Side-chain swaps in an antibody against a DUF4180 protein

The target was the DUF4180 domain-containing protein from Anaerofustis.

Target sequence: MKIYNINKNNKDISVIESEDILINDVNSGLDFAMEVSNMTGINNIIVNKEAVDDVLFDLKNKILGELLQKYINYNIKFAVIGDFSKFKSKALNDFIYEINNGRDFFFVEDIDTAVEKMTSNL

Starting antibody Fv, numbered sequentially along each chain: VH: QVQLVESGGGVVQPGRSLRLSCAASGFDSIFRIDHWVRQAPGKGLEWVAVISPLYDDTSYIESVKGRFTISRDNSKNTLYLQMNSLRVEDTAVYYCALRHLLDTGQSENWGQGTLVTVSS VL: DVVMTQSPLSLAVTLGQPASISCRSTQSLSDRYGITYLNWFQQRPGQSPRRLIYKVSDLVSGVPDRFSGSESGTDFTLKISRVEAEDVGLYYCMQNFQSPPTFGQGTKVEIK

Modelled complex:
């Protein structure tokens, strides 16, 4: 697990890279974000998709929706970097489209896009 | 603005059925949670049922399980409560309520309520 | 189910005086990192319910700051610092920590 921080437009972001699954349910996802926040003091978090169990991307199991609601409650902003084109679910694609146009959560292909969206002033 | 309008209430005898409707406007996302909440005359609020269109999942309080069915017609943006085998204890004003799945905890939208009276 | 118990069930208050409503939960409403999922609702006569407070003490946008919430363990308190005429109605605590969401019995607030 590799952790480094970025500062852009006076916003700090923690970037986590892991070959191991770090998030596989609501509790492990909350523990992950709180551990990062505790270690770095930063609530804006980027993680690679390989660290997130594919089970979260089946929206019907409720894990992703519940986790993101908890992140809102704790003022966590969260991005996942990777290739989402393998997922053919219309519901997931619609969800990603909707959240990527918001301010809090971004599922995008590369770190530059994630950083730009997370550090936008609006 | 999100608006919710309930309909379908009325007076029925025990053992009969009613279907309540809640038409929504100003909110067009499937990333939502829809509720029915009831209030018996002179009594408090009671959560009854919930549906999430995204999860295709429902939940009910024990006293209505097997008798009530919550459902949704996404093309009409309308929530339903099918109430079968009605009992006097089901007499209440029924409210629908709606919030976004990724709610910030600020508020939800409520309808005006529709009265259901079950009496012989 | 989580049982929420309110006290008092009825409260008569002089205009401009404070009011306090208590609510007790049969179990903790807090997650492992300390957010407590306790809400307060108001229902004015003839109106639909509305949320006043979430997370014990956070005011919903547009709610006057004469309303406040606090906790001690599983005991929760709603306070109105100076009761106004529009504060007449029913008040409910509600937990949404465990399914199903459950309400207290309600407290009727009226002006004497």
């Amino acid at each position: 697990m590799k952790i480094y921080n970025i500062n852009k437009n006076n916003k700090d972001i923690s970037v986590i890279e892991s070959e191991d699954i770090l998030i596989n349910d609501v509790n492990s996802g909350l523990d992950f974000a709180m551990e990062v926040s505790n270690m770095t003091g930063i609530n804006n978090i980027i993680v690679n998709k390989e660290a997130v169990d594919d089970v979260l991307f089946d929206l019907k199991n409720k894990i992703l929706g519940e986790l993101l609601q908890k992140y809102i409650n704790y003022n966590i902003k969260f991005a996942v970097i990777g290739d989402f084109s393998k997922f053919k679910s219309k519901a997931l694609n619609d969800f990603i489209y909707e959240i990527n146009n918001g301010r809090d959560f971004f599922f995008v292909e590369d770190i530059d896009t994630a950083v730009e969206k997370m550090t936008s002033n609006l | 603005q999100v608006q919710l309008v309930e309909s379908g209430g009325g007076v029925v005898q025990p053992g009969r059925s009613l279907r309540l409707s809640c038409a929504a406007s100003g909110f067009d996302s499937i990333f939502r949670i829809d509720h029915w909440v009831r209030q018996a005359p002179g009594k408090g609020l009671e959560w009854v049922a919930v549906i999430s269109p995204l999860y295709d999942d429902t939940s009910y309080i024990e006293s209505v399980k097997g008798r009530f069915t919550i459902s949704r017609d996404n093309s009409k943006n309308t929530l339903y409560l099918q109430m079968n085998s009605l009992r006097v204890e089901d007499t209440a004003v029924y409210y629908c309520a709606l919030r976004h799945l990724l709610d910030t905890g600020q508020s939800e939208n409520w309808g005006q309520g529709t009265l259901v009276t079950v009496s012989s | 189910d989580v049982v929420m118990t309110q006290s008092p069930l009825s409260l008569a208050v002089t205009l401009g005086q404070p009011a306090s409503i208590s609510c007790r939960s049969t179990q903790s409403l807090s997650d492992r990192y300390g957010i407590t999922y306790l809400n307060w609702f108001q229902q004015r006569p003839g109106q639909s319910p509305r949320r006043l407070i979430y997370k014990v003490s956070d005011l919903v946008s547009g709610v006057p700051d004469r309303f406040s919430g606090s906790e001690s363990g599983t005991d929760f308190t709603l306070k109105i610092s100076r009761v106004e005429a529009e504060d007449v109605g029913l008040y409910y605590c509600m937990q949404n920590f465990q399914s199903p969401p459950t309400f207290g019995q309600g407290t009727k607030v009226e002006i004497k």

All structures and outcomes here were computed, and none was measured experimentally.

The first step built light P101L from the starting design, and it was predicted to be the stronger binder. Neither proline nor leucine at this CDR-L3 position touched the target steadily, so the contacts did not explain the gain. This variant became the template.

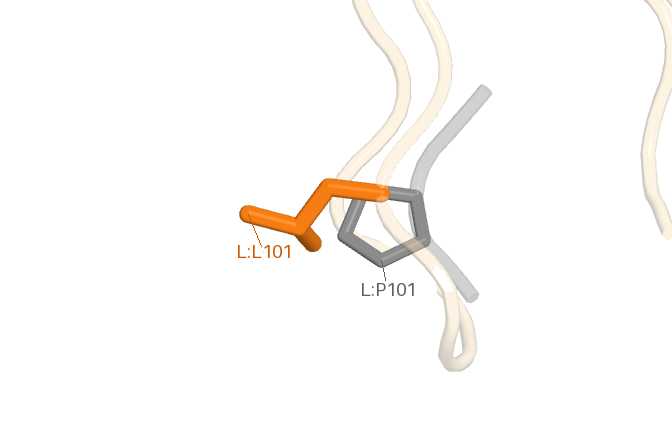
Light P101L, with no target residue near enough to draw; close-ups show old side chains gray, new ones orange and target residues blue. Each close-up shows one of several predicted models, with close polar atoms joined by dashes; the discussion ignores those that don't recur across predictions.

With heavy L101Y, predicted recognition of the target deteriorated. In CDR-H3, leucine had only grazed target Gln69, whereas tyrosine lay against Gly65 and Gln69 and hydrogen-bonded to the latter. Heavy Tyr55 meanwhile traded target Lys62 for Ala91. The added contacts left the decline unexplained, and the template stood.

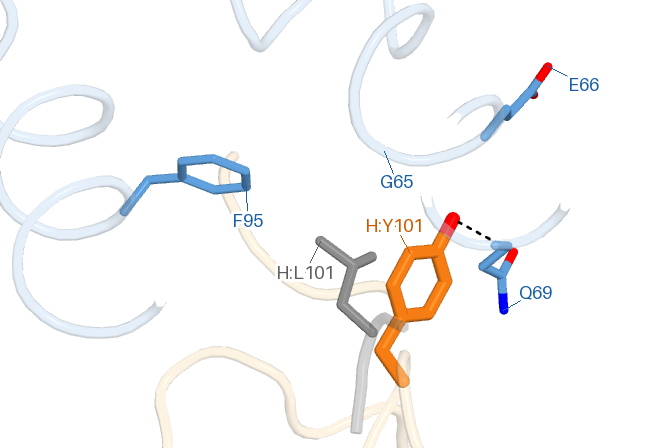
Heavy L101Y with target Gly65, Glu66, Gln69 and Phe95.

Against the template, light Y33F lost heavily on predicted affinity. This CDR-L1 tyrosine had nestled against target Leu30, Asp31, Met34 and Tyr74, hydrogen-bonding to Asp31. Phenylalanine kept only Leu30 and Tyr74, suggesting that the hydroxyl anchored the ring to the target's carboxylate.

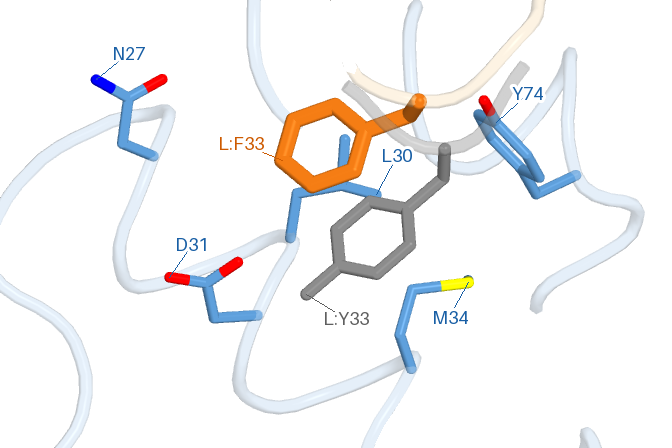
Light Y33F with target Leu30, Asp31, Met34 and Tyr74.

Heavy S29N + heavy L54F + light Y37F gave a far weaker predicted binder. Previously, heavy Ser29 had hydrogen-bonded to target Glu98, heavy Leu54 had touched Leu59, and light Tyr37 had hydrogen-bonded to Lys70 and Asn73. Phenylalanine lacks that tyrosine's hydroxyl, but the variant could not be placed reliably on the target, and no single swap could be blamed.

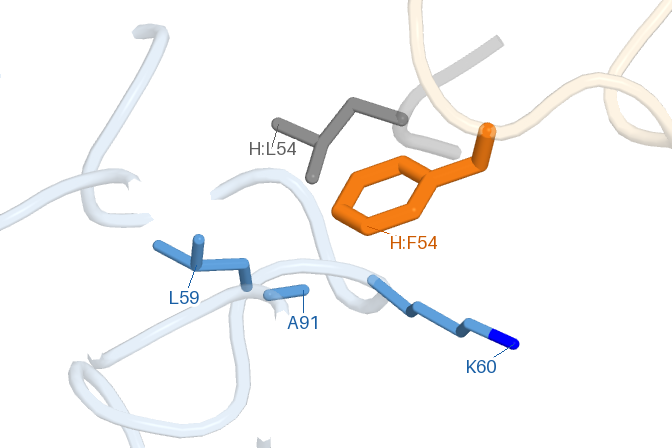
Heavy L54F, laid onto the earlier design's pose, with target Leu59, Lys60 and Ala91.

When heavy S52E + heavy L101Y + light S30A were made, predicted recognition improved. In CDR-H2, heavy Glu52 formed a salt bridge with target Lys62, where serine had made no steady contact. Heavy Tyr101 again met Gly65 and Gln69, while light position 30 still lacked steady contact. Since L101Y alone had hurt, the new charge pair was a plausible contributor, though never isolated. All three swaps entered the template.

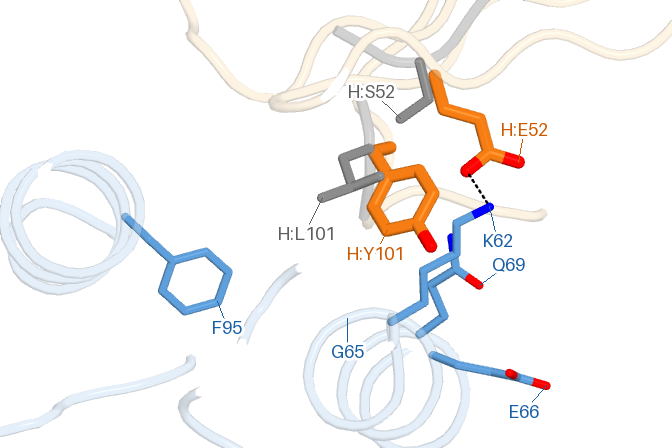
Heavy L101Y and S52E with target Lys62, Gly65, Glu66 and Gln69.

Against this new template, heavy F31W + heavy Y55L + light I35G lost badly on predicted affinity. Heavy Phe31 in CDR-H1 had fitted against target Phe95, Glu98 and Ile99; the bulkier tryptophan touched Gly65 and Phe95 instead. Heavy Leu55 kept Lys60 but lost Leu59, and light Gly35 retained only a backbone hydrogen bond to Tyr74, giving up isoleucine's packing. Any of these losses could have contributed.

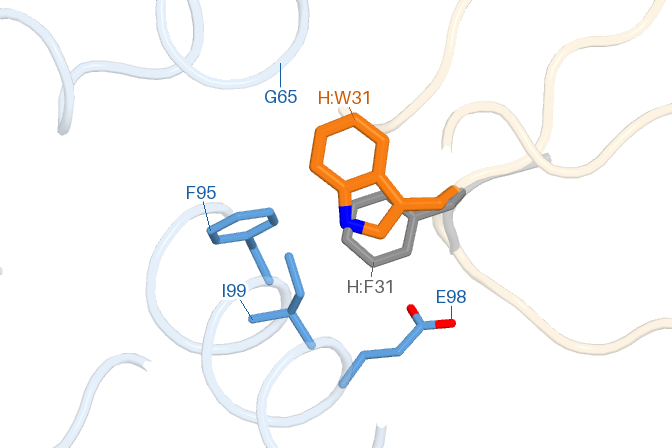
Heavy F31W with target Gly65, Phe95, Glu98 and Ile99.

The heavy S29R + heavy Y55A + light Y37Q variant was modelled as a much weaker binder. Heavy Arg29 turned serine's hydrogen bond with target Glu98 into a salt bridge. However, heavy Ala55 lost tyrosine's hold on Leu59 and Lys60, light Gln37 scarcely reached Asn73, and heavy Glu52 lost its bridge to Lys62. One new charge pair apparently could not offset all this.

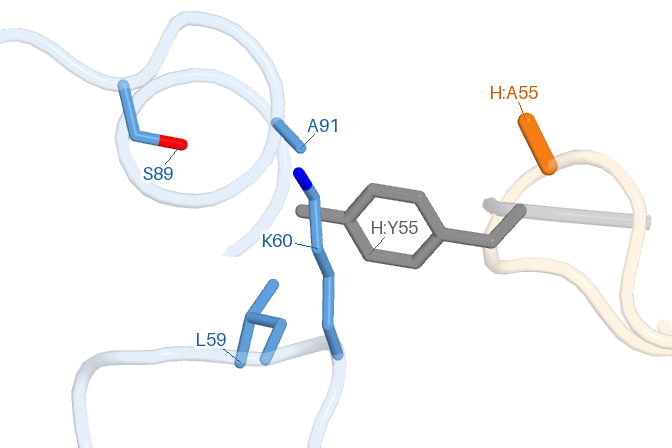
Heavy Y55A with target Leu59, Lys60, Ser89 and Ala91.

With heavy D103R, predicted recognition worsened. The CDR-H3 aspartate had no steady partner, and arginine merely brushed target Ile72, Glu98, Gly102 and Asp104, forming no salt bridge. Heavy Ile30 and Tyr101 both lost contacts, so the longer, oppositely charged side chain may have shifted the fit.

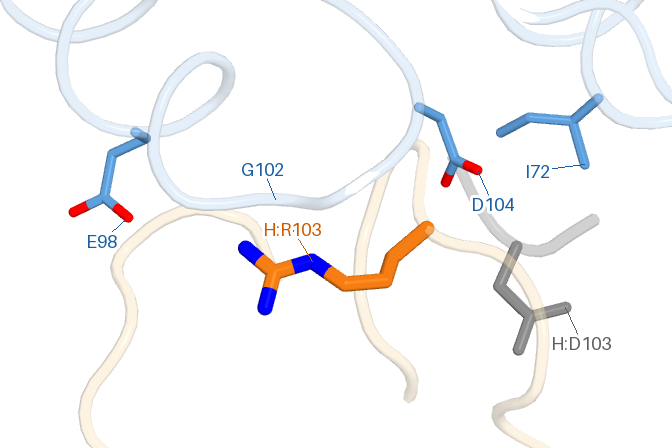
Heavy D103R, the old binder laid onto the new pose, with target Ile72, Glu98, Gly102 and Asp104.

Light I35L roughly tied with the template on predicted affinity. Like isoleucine, leucine rested against target Asn73 and Tyr74 and kept the backbone hydrogen bond to Tyr74. Although neighboring polar contacts disappeared, either branched hydrocarbon seemed to serve. The template kept isoleucine.

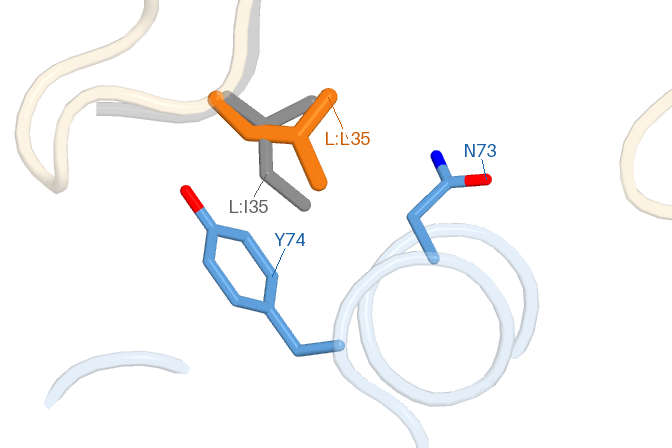
Light I35L with target Asn73 and Tyr74.

The light Y33S step produced a far weaker predicted binder. Serine still touched target Leu30 and Tyr74 but lost Met34 and Asp31, including the hydrogen bond. Together with Y33F, this suggested that the site needed both ring and hydroxyl, the ring holding the hydroxyl within reach of the target's aspartate.

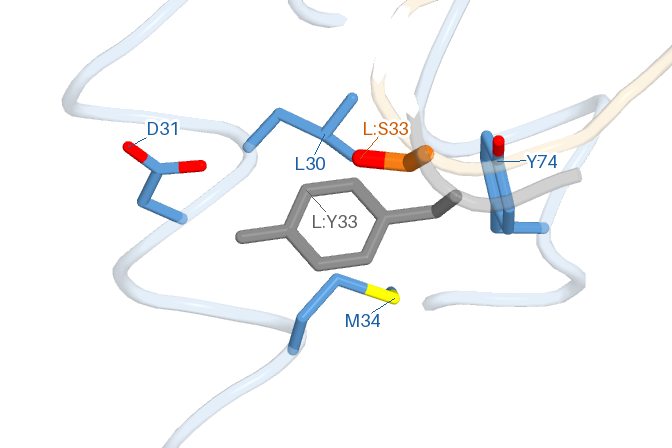
Light Y33S with target Leu30, Asp31, Met34 and Tyr74.

Once heavy I30D + heavy Y55L + heavy L102F were made, predicted recognition deteriorated sharply. Heavy Ile30 had leaned on target Asp94 and Glu98; aspartate made no steady contact, possibly repelled by those acids. Heavy Leu55 added Ala91 to tyrosine's partners, and heavy Phe102 spread beyond leucine's Leu68, Gln69 and Phe105 to Ile72, Phe95 and Ile99. This broader packing did not rescue the combination, which also lost heavy Glu52's salt bridge.

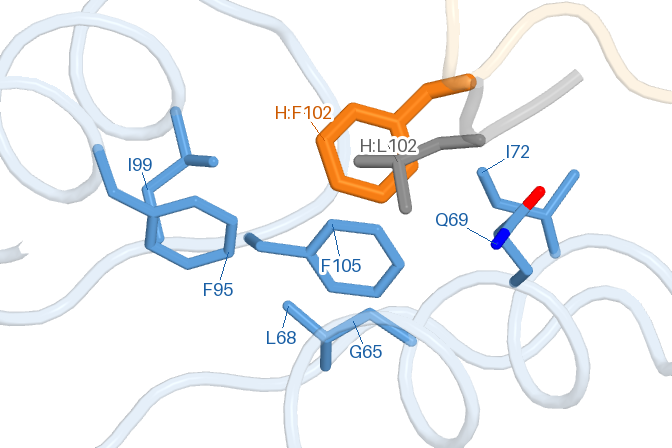
Heavy L102F with target Leu68, Gln69, Ile72, Phe95, Ile99 and Phe105.

Heavy I30L + heavy D57Y + light G34S lost to the template on predicted affinity. Heavy Leu30 gave up isoleucine's contacts with target Asp94 and Glu98 despite being uncharged, hinting that shape mattered there. Heavy Tyr57 still touched Lys62 but could not form aspartate's salt bridge. Light Ser34 preserved glycine's backbone hydrogen bond to Tyr74. The individual costs could not be separated.

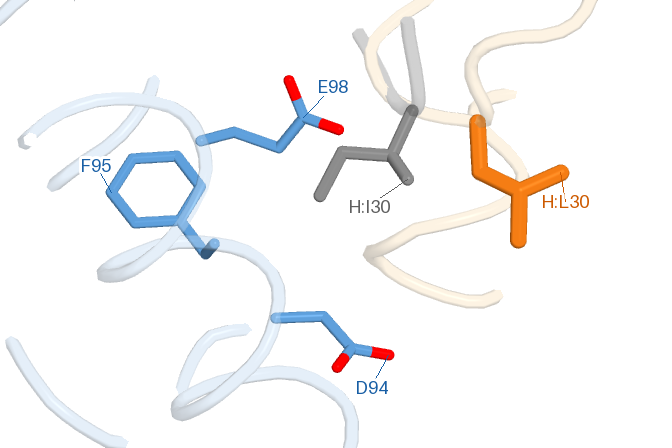
Heavy I30L with target Asp94, Phe95 and Glu98.

The heavy T104R variant was predicted to bind about as strongly as the template. This CDR-H3 threonine had touched target Gln69 and hydrogen-bonded to Asn73. Arginine instead lay against Ile72, hydrogen-bonded to Asn75 and formed a salt bridge with target Asp104. The exchange seemed to balance out, and threonine stayed.

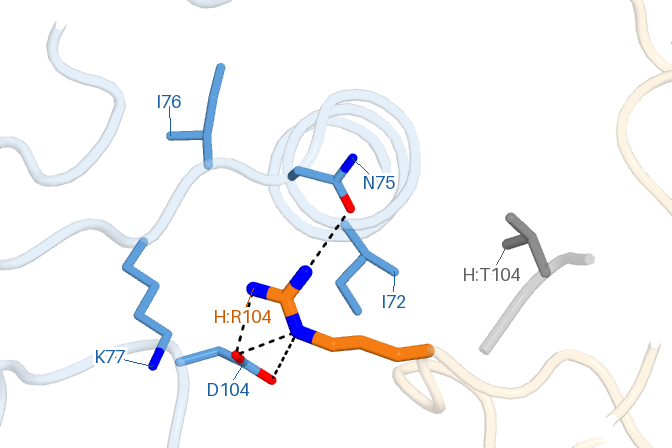
Heavy T104R, the old binder laid onto the new pose, with target Ile72, Asn75 and Asp104.

With heavy T104H, predicted recognition continued essentially unaltered. Histidine likewise abandoned threonine's partners, touching target Ile72 and hydrogen-bonding to target Asp104. The position appeared to accept quite different polar side chains, and the template was retained.

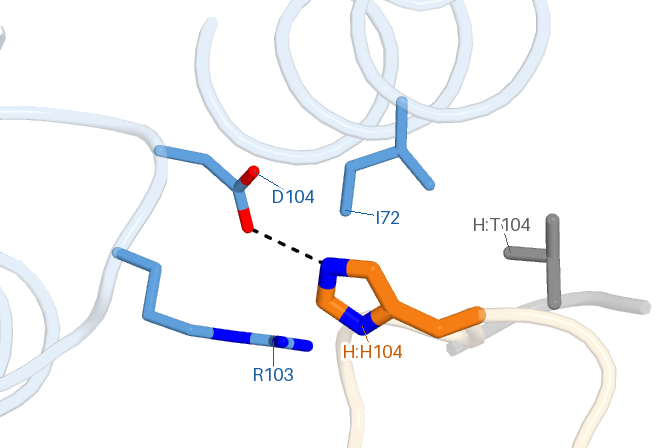
Heavy T104H, the old binder laid onto the new pose, with target Ile72, Arg103 and Asp104.

Against the template, light Y37Q lost on predicted affinity. The CDR-L1 tyrosine had both pressed against target Asn73 and hydrogen-bonded to it, whereas glutamine only skimmed it. Heavy Ile30 also lost its contacts. Polarity without tyrosine's reach and flat surface was apparently insufficient.

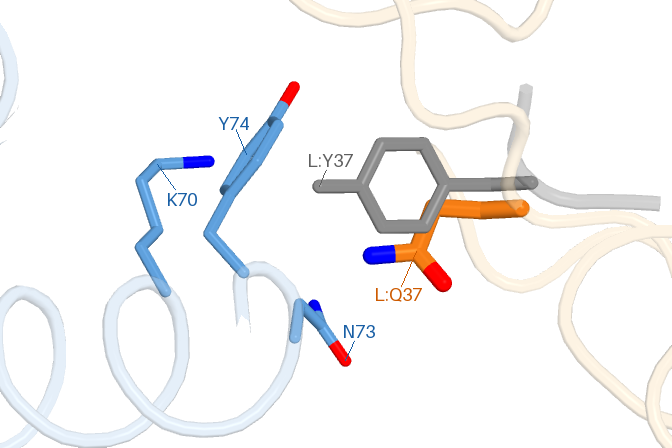
Light Y37Q with target Lys70, Asn73 and Tyr74.

The best design overall carried light P101L + heavy S52E + heavy L101Y + light S30A. It was predicted to bind better than the start, with a confidently modelled interface.

Final sequences: VH: QVQLVESGGGVVQPGRSLRLSCAASGFDSIFRIDHWVRQAPGKGLEWVAVIEPLYDDTSYIESVKGRFTISRDNSKNTLYLQMNSLRVEDTAVYYCALRHYLDTGQSENWGQGTLVTVSS VL: DVVMTQSPLSLAVTLGQPASISCRSTQSLADRYGITYLNWFQQRPGQSPRRLIYKVSDLVSGVPDRFSGSESGTDFTLKISRVEAEDVGLYYCMQNFQSPLTFGQGTKVEIK

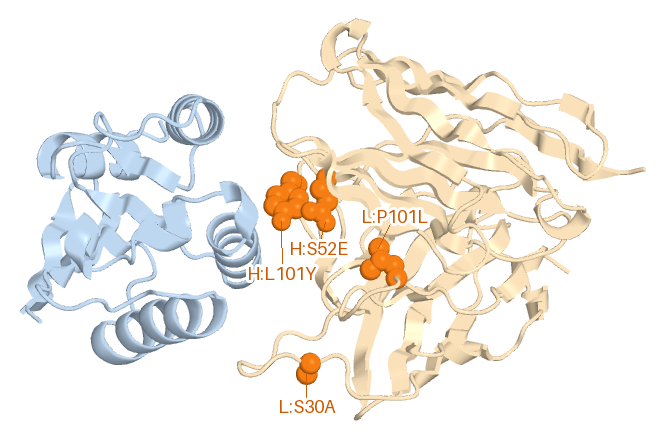
The final complex, target pale blue and binder pale orange, with side chains that differ from the start as orange spheres.

The predictions favored CDR-L1 tyrosines most clearly: light Tyr33 against target Leu30, Asp31, Met34 and Tyr74, and light Tyr37 against Asn73. Light position 35 took isoleucine or leucine. The favored design also paired light Asp31 with target Lys70 and light Arg32 with target Asp31, though neither was varied.

On the heavy chain, the evidence came mostly from combined swaps. It favored acids at 52 and 57 facing target Lys62, Ile30 and Phe31 against the helix bearing Glu98, Tyr55 beside Leu59, and Leu102 against Leu68 and Phe105. Heavy Tyr101 was favored only alongside other swaps, while heavy 104 tolerated threonine, arginine or histidine.

The predictions argued against removing light Tyr33's ring or hydroxyl, putting glutamine at light 37 or arginine at heavy 103, and, less certainly, placing aspartate at heavy 30 or shrinking heavy Tyr55.